# Substitutions in a nanobody against a Pedobacter DUF4369 protein

The target is a DUF4369 domain-containing protein from Pedobacter.

Target sequence: MTIKQILPITLSLCLFMSCKKNNEKVVFNGTYKGKFIEGLTNQLVSVNAEIKFDGTDYIATNGTGIFAVENSQIKFSMAYIATMDYIGNKVLNGDYKFVIKGDSLILDRITSEINYKNQYRLKRMN

Starting nanobody (both chains numbered sequentially): QVQLVESGGGSVQAGGSLRLSCAASGNTRNIRQMGWFRQGPGKEREGVASINTKFDYPYYTDSVKGRFTISQDNAKNTIYLQMNSLKPEDTAMYFCAGVNLPRASRSPFGNFNYWGRGTQVTVSS

The two are predicted to dock like this:
Amino acid sequence: MTIKQILPITLSLCLFMSCKKNNEKVVFNGTYKGKFIEGLTNQLVSVNAEIKFDGTDYIATNGTGIFAVENSQIKFSMAYIATMDYIGNKVLNGDYKFVIKGDSLILDRITSEINYKNQYRLKRMN
Amino acid sequence: QVQLVESGGGSVQAGGSLRLSCAASGNTRNIRQMGWFRQGPGKEREGVASINTKFDYPYYTDSVKGRFTISQDNAKNTIYLQMNSLKPEDTAMYFCAGVNLPRASRSPFGNFNYWGRGTQVTVSS
Repeated sequence: MTIKQILPITLSLCLFMSCKKNNEKVVFNGTYKGKFIEGLTNQLVSVNAEIKFDGTDYIATNGTGIFAVENSQIKFSMAYIATMDYIGNKVLNGDYKFVIKGDSLILDRITSEINYKNQYRLKRMN
Repeated sequence: QVQLVESGGGSVQAGGSLRLSCAASGNTRNIRQMGWFRQGPGKEREGVASINTKFDYPYYTDSVKGRFTISQDNAKNTIYLQMNSLKPEDTAMYFCAGVNLPRASRSPFGNFNYWGRGTQVTVSS
């Protein structure tokens, strides 16, 4: 006999669904401005950044497209870049963890690269 | 189904102005990008201007920057192209185009799905 045989399937599903619901209701809307910090840890570059969110759409200096939020993660699916020389890790595309505290938004790219930073530090403007 | 209808084409002398309109009808609520393309005699179709309809953000090809202005009226599902300082090389069939969901592209003129029938613009010397 194992503990797995005691757990009813309906109870387990209810607990998992309850845990998920809190994260599925995070909605991003409006304009966020701040800094984009990128590079190896002792060679970081910081530049101005702006991201606008509306519904499922985003537009930023370094990429434009569709976003989705699940749990404490946001996925950017970039559709295009306006006339910019942004390439590789400098485009706003892919998976980020987010932290919201008041008007502050921190985005950290989910990556396996050690000693590499790809972070947005933003404040909501409106 | 989405339908795009252009209007405002015509003939004008070099240095003149024209304003094109494109009215979208049908299932337009998911259109994210709209734009203007043109095809001149013996040339391939090229992007002219496009607009992200959600953020009201315009894009222009280099040959029209400072002369053409794209705009929209979301209440009317209509985009406009104000064309000033027209040149004979602007002579082309002008097409309105749209797309629902962006697809990966290096250009705000890539991967448009809906197309109008076009309106002729002729600029004489």

Every structure and binding outcome here is a computed prediction, not a measurement.

Round 1. With Ala104Pro + Arg106Gly, both in CDR3, the binder was expected to bind more tightly. Arg106 had only grazed the target's Ile81, Met84, Tyr86 and Ile87, whereas Gly106 made a backbone-to-backbone hydrogen bond with target Ala79. Pro104, like the alanine, just brushed target Met78 and Ala79. Glycine may have let the main chain approach while proline stiffened the loop, but their effects could not be separated. Both were carried forward.

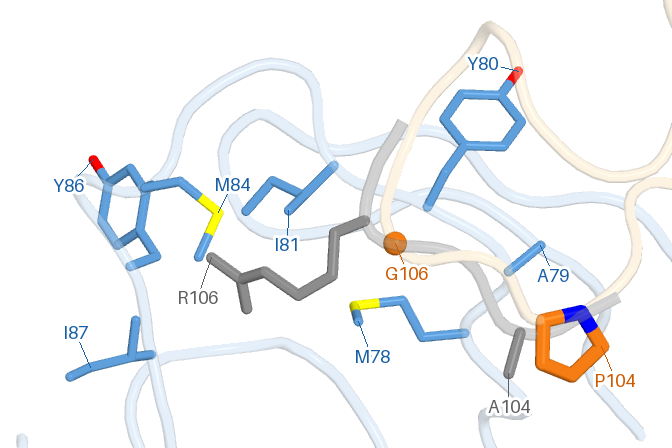
Arg106Gly and Ala104Pro near target Met78 to Ile81, Met84, Tyr86 and Ile87, with old side chains gray, new ones orange and target residues blue. The close-ups each come from a single predicted structure, whose polar contacts are dashed; a bond that most other predictions lack is treated as absent in the text.

Round 2. For Arg32Lys + Gly106Tyr + Ser107Arg, the prediction was far worse than for the best design so far. The variant could not be placed reliably, leaving only the old contacts to reason from. Arg32 in CDR1 had formed a salt bridge with target Asp57, which lysine could in principle keep. The two large CDR3 side chains may have disturbed Gly106's backbone bond to target Ala79.

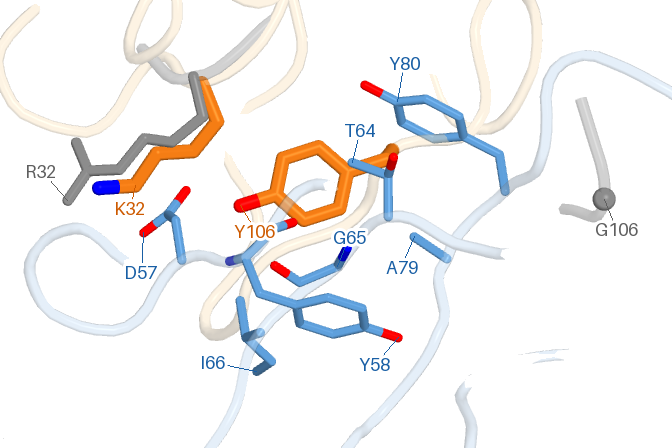
Gly106Tyr and Arg32Lys laid onto the earlier pose, near target Asp57, Ala79 and Tyr80.

Round 3. Predicted binding with Gly106Gln + Ser107Ile worsened greatly, and no convincing complex emerged. Ser107 had only skimmed target Tyr80 and Ile81, so there was little direct contact to lose there. More likely, giving up glycine's flexibility or adding a branched neighbor altered the loop that presented its backbone to the target.

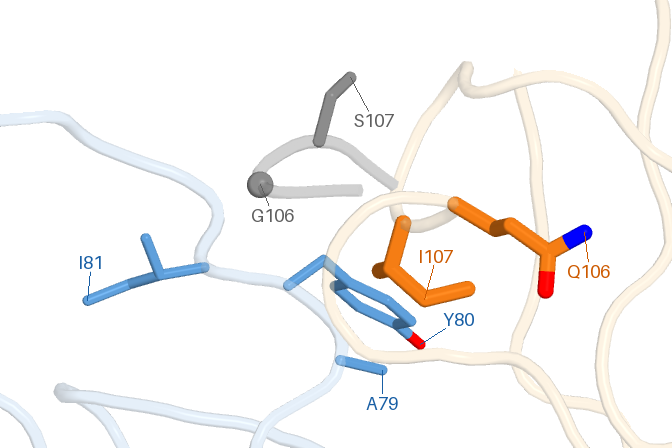
Ser107Ile and Gly106Gln laid onto the earlier pose, beside target Ala79, Tyr80 and Ile81.

Round 4. With Tyr59Gly + Pro104Leu, the binder was expected to bind far less tightly, and its position became uncertain. Tyr59 in CDR2 had rested against Tyr80 and Ala82 in a target loop, and glycine offered nothing to replace that ring. Pro104 made little contact, though removing it may have loosened CDR3.

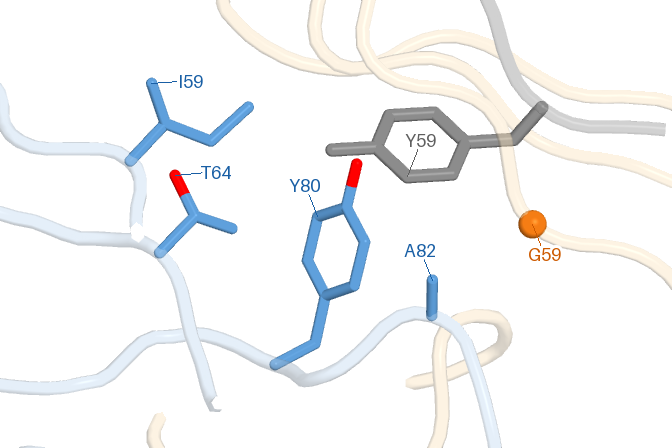
Tyr59Gly near target Ile59, Thr64, Tyr80 and Ala82.

Round 5. Phe55Ile + Tyr57Ile + Pro104Val drew a far worse prediction, with no dependable binding mode. Phe55 in CDR2 had lain across the target's strand residues Lys52, Phe53, Asp54, Asp57, Tyr58 and Ile59, with the binder's Tyr57 also against target Ile59. Isoleucine is hydrophobic but probably cannot cover a sheet as a flat ring does. The proline was lost too, so the cause remained open.

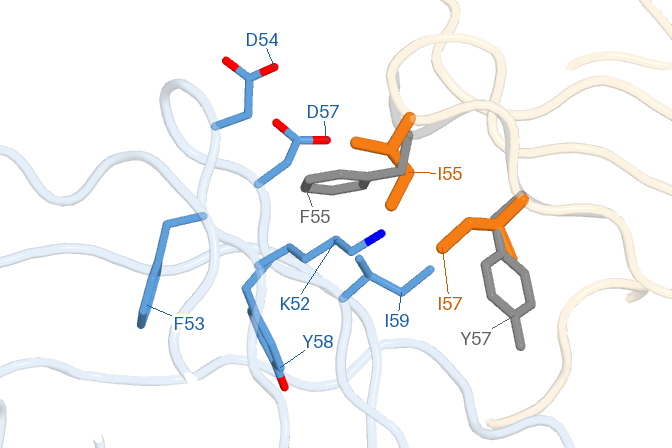
Phe55Ile and Tyr57Ile laid onto the earlier pose, over target Lys52 to Asp54 and Asp57 to Ile59.

Round 6. Modelled binding with Arg32Tyr + Pro104Phe + Ser105Leu fell sharply, and the variant found no clear seat on the target. Tyrosine could not supply the charge that Arg32 had paired with target Asp57. Ser105 had bonded to target Ala79 through its backbone, which leucine could also do, although two bulky neighbors may have reshaped the loop.

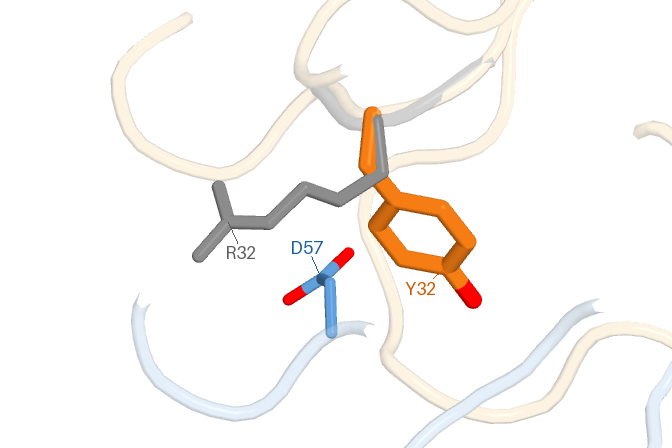
Arg32Tyr laid onto the earlier pose, next to target Asp57.

Round 7. With Leu101Gly + Pro102Asn + Gly106Tyr, the binder was expected to bind less tightly, though the drop was smaller than in the preceding rounds. Its placement was again unreliable. Leu101 had made no persistent contact, and Pro102 only brushed target Asp57 and Ala79. The cost may have come from a slacker CDR3 or from disturbing Gly106's backbone bond.

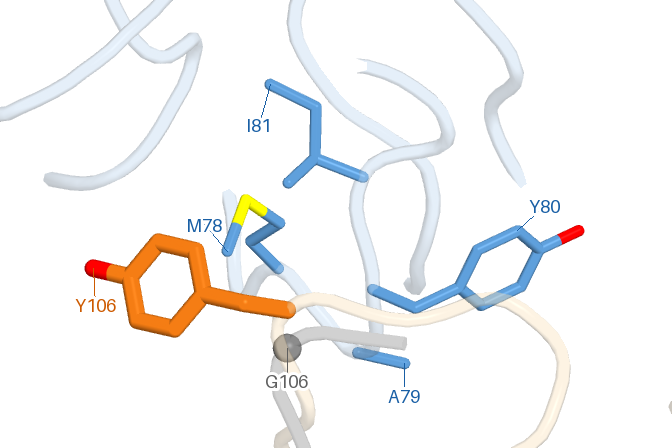
Gly106Tyr beside target Met78, Ala79, Tyr80 and Ile81.

Round 8. For Gln33His + Lys54Arg + Tyr57Gln + Arg103Gly, the prediction was better. Lys54 had simply leaned on target Asp54 and Asp57. Arg54 kept those contacts and added a salt bridge to Asp57 and a hydrogen bond to Asp54's backbone, as suits a guanidinium group with several donors. His33 preserved the glutamine's hydrogen bond and packing with target Tyr80, and Gln57 still lay against target Ile59. Gly103, like the arginine, hardly reached target Ala79. Nearby, Ser105 lost its backbone bond to Ala79, while Gly106 now bonded to target Ile81. Arg54 was a plausible contributor but was not tested alone, and all four substitutions were kept.

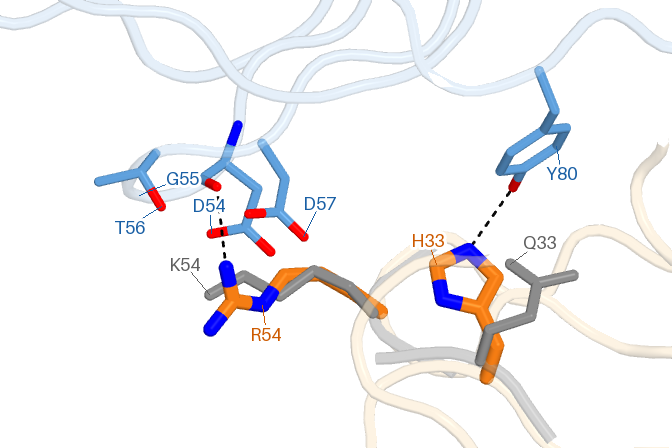
Lys54Arg and Gln33His with target Asp54 to Asp57 and Tyr80.

Round 9. Predicted binding with Arg54Ile + Phe55Val + Pro102Arg + Pro108Ala worsened greatly against the new best design so far, and no trustworthy complex formed. Both halves of the interface were affected. CDR2 gave up the arginine and the ring that engaged the target's strands, while CDR3 lost two prolines that had nestled against target Tyr80.

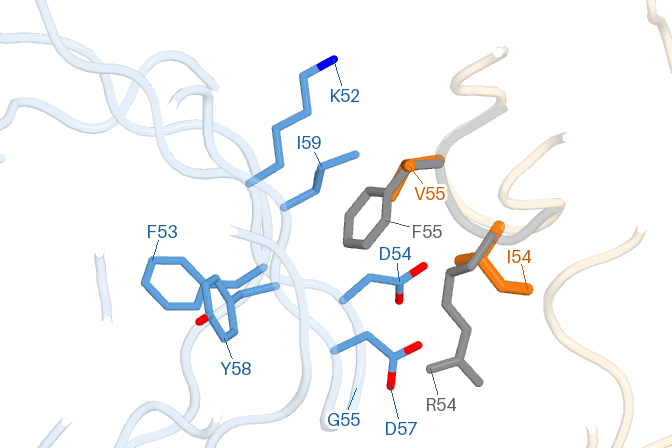
Phe55Val and Arg54Ile laid onto the earlier pose, near target Lys52 to Gly55 and Asp57 to Ile59.

Round 10. With Phe55His + Gly106Phe, the binder was expected to bind much more weakly, and it could not be docked with confidence. Histidine kept a flat ring at position 55, but a smaller, more polar one, presumably a poorer cover for the target's strands. Phe106 could equally have upset the backbone bond to target Ile81.

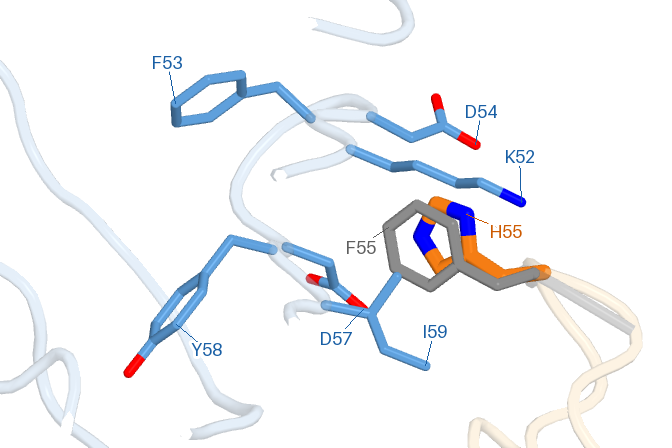
Phe55His laid onto the earlier pose, over target Lys52 to Asp54 and Asp57 to Ile59.

Round 11. Arg32Tyr + Asn52Phe + Tyr59Pro + Gly106Ala was predicted to be far worse, with no settled orientation. Asn52 in CDR2 had hydrogen-bonded to target Tyr80, which a phenylalanine side chain cannot do, and Pro59 removed the aromatic ring beside that same tyrosine. With the Arg32 salt bridge also gone, the result said little about the modest change at position 106.

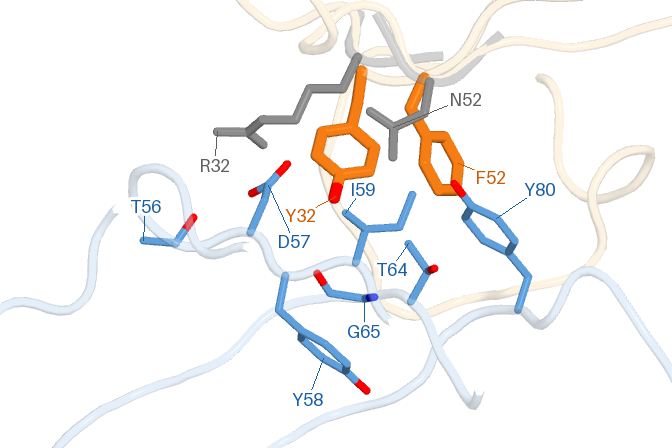
Asn52Phe and Arg32Tyr laid onto the earlier pose, near target Thr56 to Ile59 and Tyr80.

Round 12. Computed binding with Gly103Tyr + Ser107Trp + Pro108Glu dropped steeply, leaving no credible pose. Gly103 and Ser107 had sat at the fringe of target Ala79 and Tyr80, respectively, but light contact need not mean room for a large ring. Glu108 also put a charge where proline had made a nonpolar contact with Tyr80.

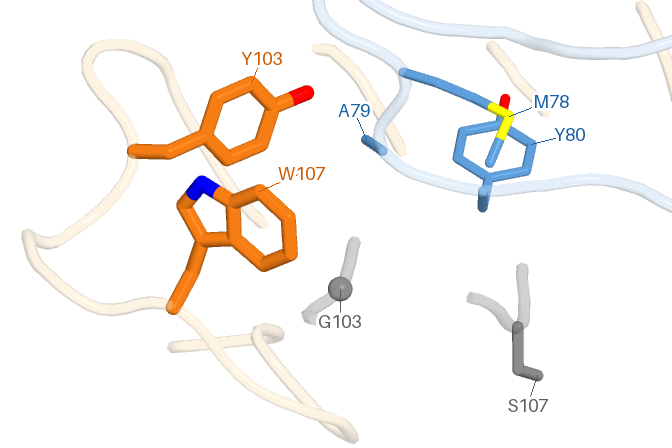
Ser107Trp and Gly103Tyr laid onto the earlier pose, beside target Met78, Ala79 and Tyr80.

Round 13. With Arg32Tyr + Phe55Lys + Ser107Trp, the binder was expected to bind far less tightly, and the complex was poorly defined. A lysine near target Asp54 and Asp57 might seem attractive, but its flexible chain probably could not replace Phe55's broad packing. Losing Arg32's salt bridge and adding tryptophan near target Tyr80 may also have contributed.

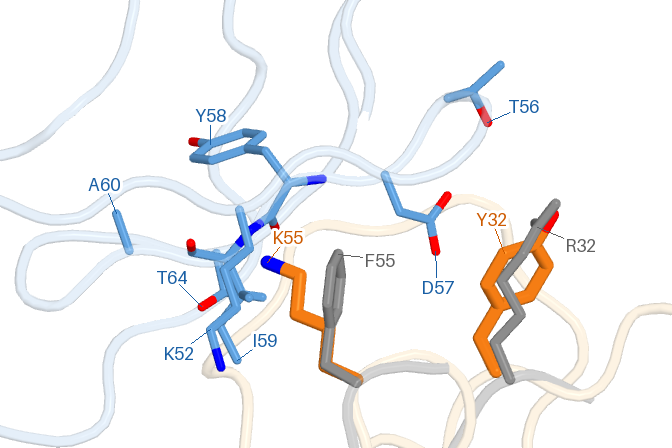
Phe55Lys and Arg32Tyr laid onto the earlier pose, near target Lys52 and Thr56 to Ala60.

Round 14. For Arg29Ser + Asn100Arg + Ser105Asn, the prediction was better. Asn100 in CDR3 had made no lasting contact, whereas Arg100 hydrogen-bonded to target Thr56 and formed a salt bridge with target Asp57. The binder's Arg54 lost its own bridge and packing there, so one arginine effectively took over from another. Leu101 came to rest on target Gly65, and Gly106 now bonded to the backbones of both target Ala79 and Ile81. Position 29 stayed clear of the target, and Asn105 just grazed Ala79. Arg100 seemed the likeliest source of the gain, though it was not isolated. All three were carried forward.

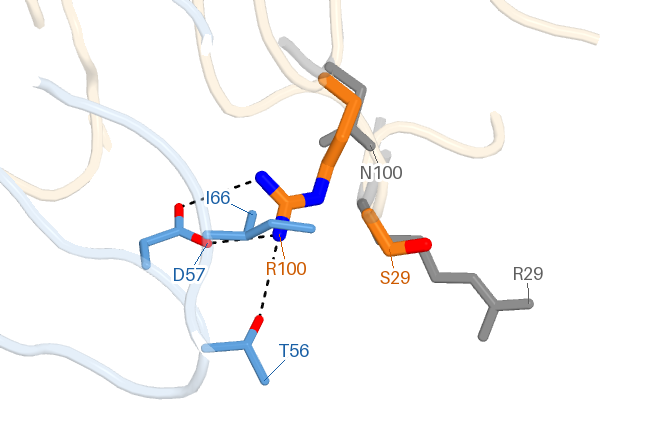
Asn100Arg and Arg29Ser, with target Thr56, Asp57 and Ile66.

Round 15. Predicted binding with Asn52Val + Arg54Phe + Gly106Leu + Pro108Met fell far below that of the best design so far, with no reliable placement. Arg54 was by now only lightly engaged. The other substitutions all bore on the target loop around Tyr80: valine removed Asn52's hydrogen-bonding group, methionine replaced Pro108's compact ring, and leucine may have hindered the backbone pairing at position 106.

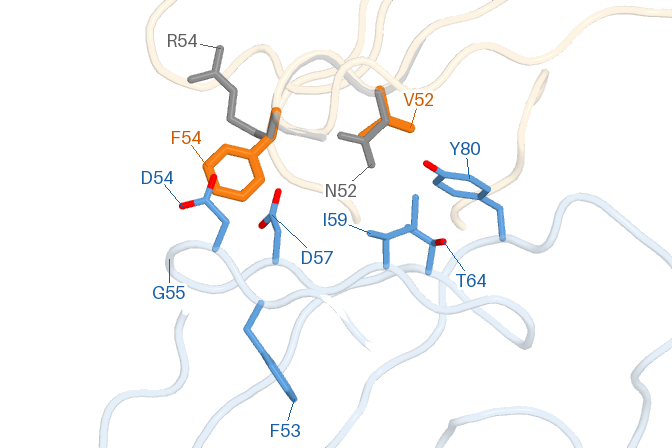
Arg54Phe and Asn52Val laid onto the earlier pose, near target Asp54, Asp57, Ile59 and Tyr80.

Round 16. With Phe55Leu + Tyr59Arg, the binder was expected to bind much less tightly, and its pose was left in doubt. CDR2 lost the ring on the target's strands and the ring against target Tyr80 and Ala82. Leucine's hydrophobicity and arginine's length together did not appear to replace those flat surfaces.

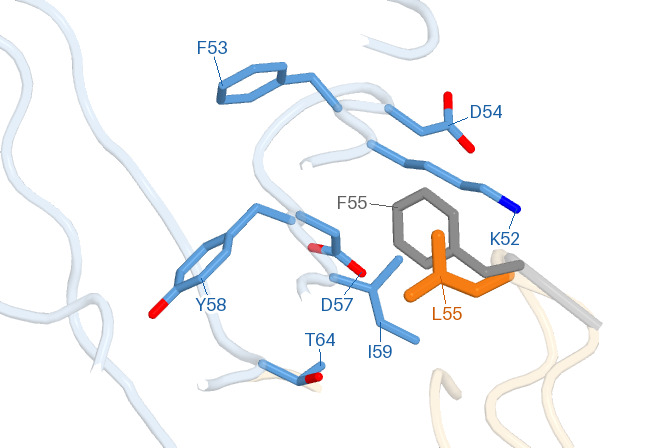
Phe55Leu laid onto the earlier pose, over target Lys52 to Asp54 and Asp57 to Ile59.

Round 17. Arg32Lys + Leu101Tyr + Pro102Tyr + Ser107Gly received a far worse prediction. This time the new contacts could be read. Lys32 kept the salt bridge to target Asp57, and Gly107 remained peripheral. Tyr101 lost the leucine's packing on target Gly65 and Ala79, while Tyr102 met target Ile66 instead of Tyr80. Arg100 lost its bonds to target Thr56 and Asp57, and Gly106 its bond to Ala79. Arg54 returned to target Asp54 and Asp57, regaining its salt bridge, but that did not compensate. The two tyrosines probably pushed CDR3 out of position.

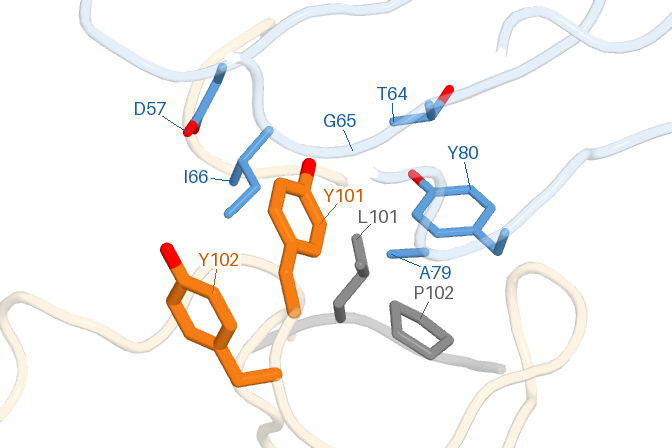
Pro102Tyr and Leu101Tyr, with the old binder laid onto the new pose, near target Thr64 to Ile66, Ala79 and Tyr80.

Round 18. Modelled binding with Arg32Tyr + Arg54Leu worsened greatly, and no firm pose was found. Both substitutions removed positive charge near target Asp54 and Asp57. Because Arg32 had held a salt bridge while Arg54 made only glancing contact, Tyr32 was the stronger suspect, though Arg54 may have helped through longer-range attraction.

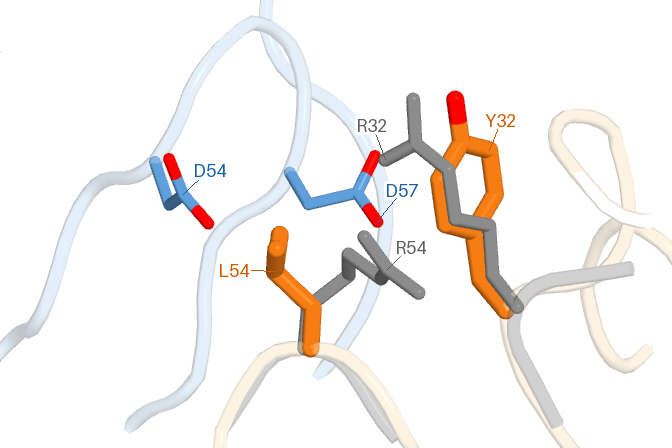
Arg32Tyr and Arg54Leu laid onto the earlier pose, beside target Asp54 and Asp57.

The best design overall came from round 14 and combined the substitutions of rounds 1, 8 and 14. It had a confidently modelled interface and was predicted to bind far better than the starting nanobody.

Final sequence: QVQLVESGGGSVQAGGSLRLSCAASGNTSNIRHMGWFRQGPGKEREGVASINTRFDQPYYTDSVKGRFTISQDNAKNTIYLQMNSLKPEDTAMYFCAGVRLPGPNGSPFGNFNYWGRGTQVTVSS

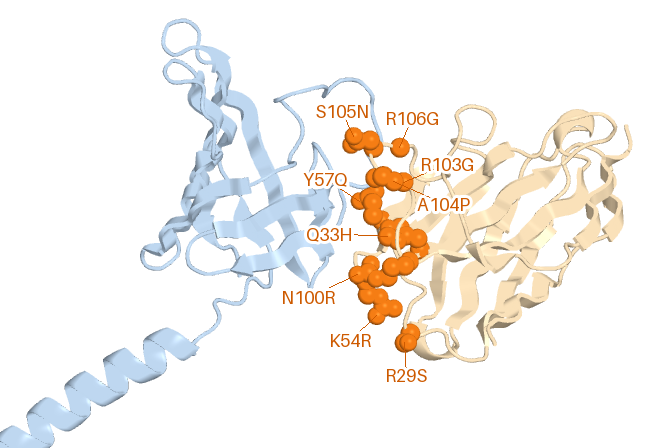
The whole final complex, with the target pale blue, the binder pale orange and side chains that differ from the start as orange spheres.

The predictions favored a binder that held three features of this target. At target Asp57 and Thr56, they favored positive charge, supplied by Arg32 and Arg100, with Arg54 nearby. Across the target's strands from Lys52 to Ile59, they favored the flat, nonpolar ring of Phe55, while glutamine sufficed beside it at binder position 57. Around target Tyr80, they favored hydrogen bonds from His33 and Asn52 and ring packing from His33, Tyr59, Pro102 and Pro108. In the same region, Leu101 rested on target Gly65 and Ala79, and Gly106 paired with the backbone of target Ala79 and Ile81.

The predictions disfavored variants that removed the charge at binder position 32, replaced Asn52, Phe55, Tyr59 or Gly106, or crowded CDR3 positions 101 to 108 with large side chains. Every round changed several residues, so these preferences are inferences from combinations, not the effects of single substitutions.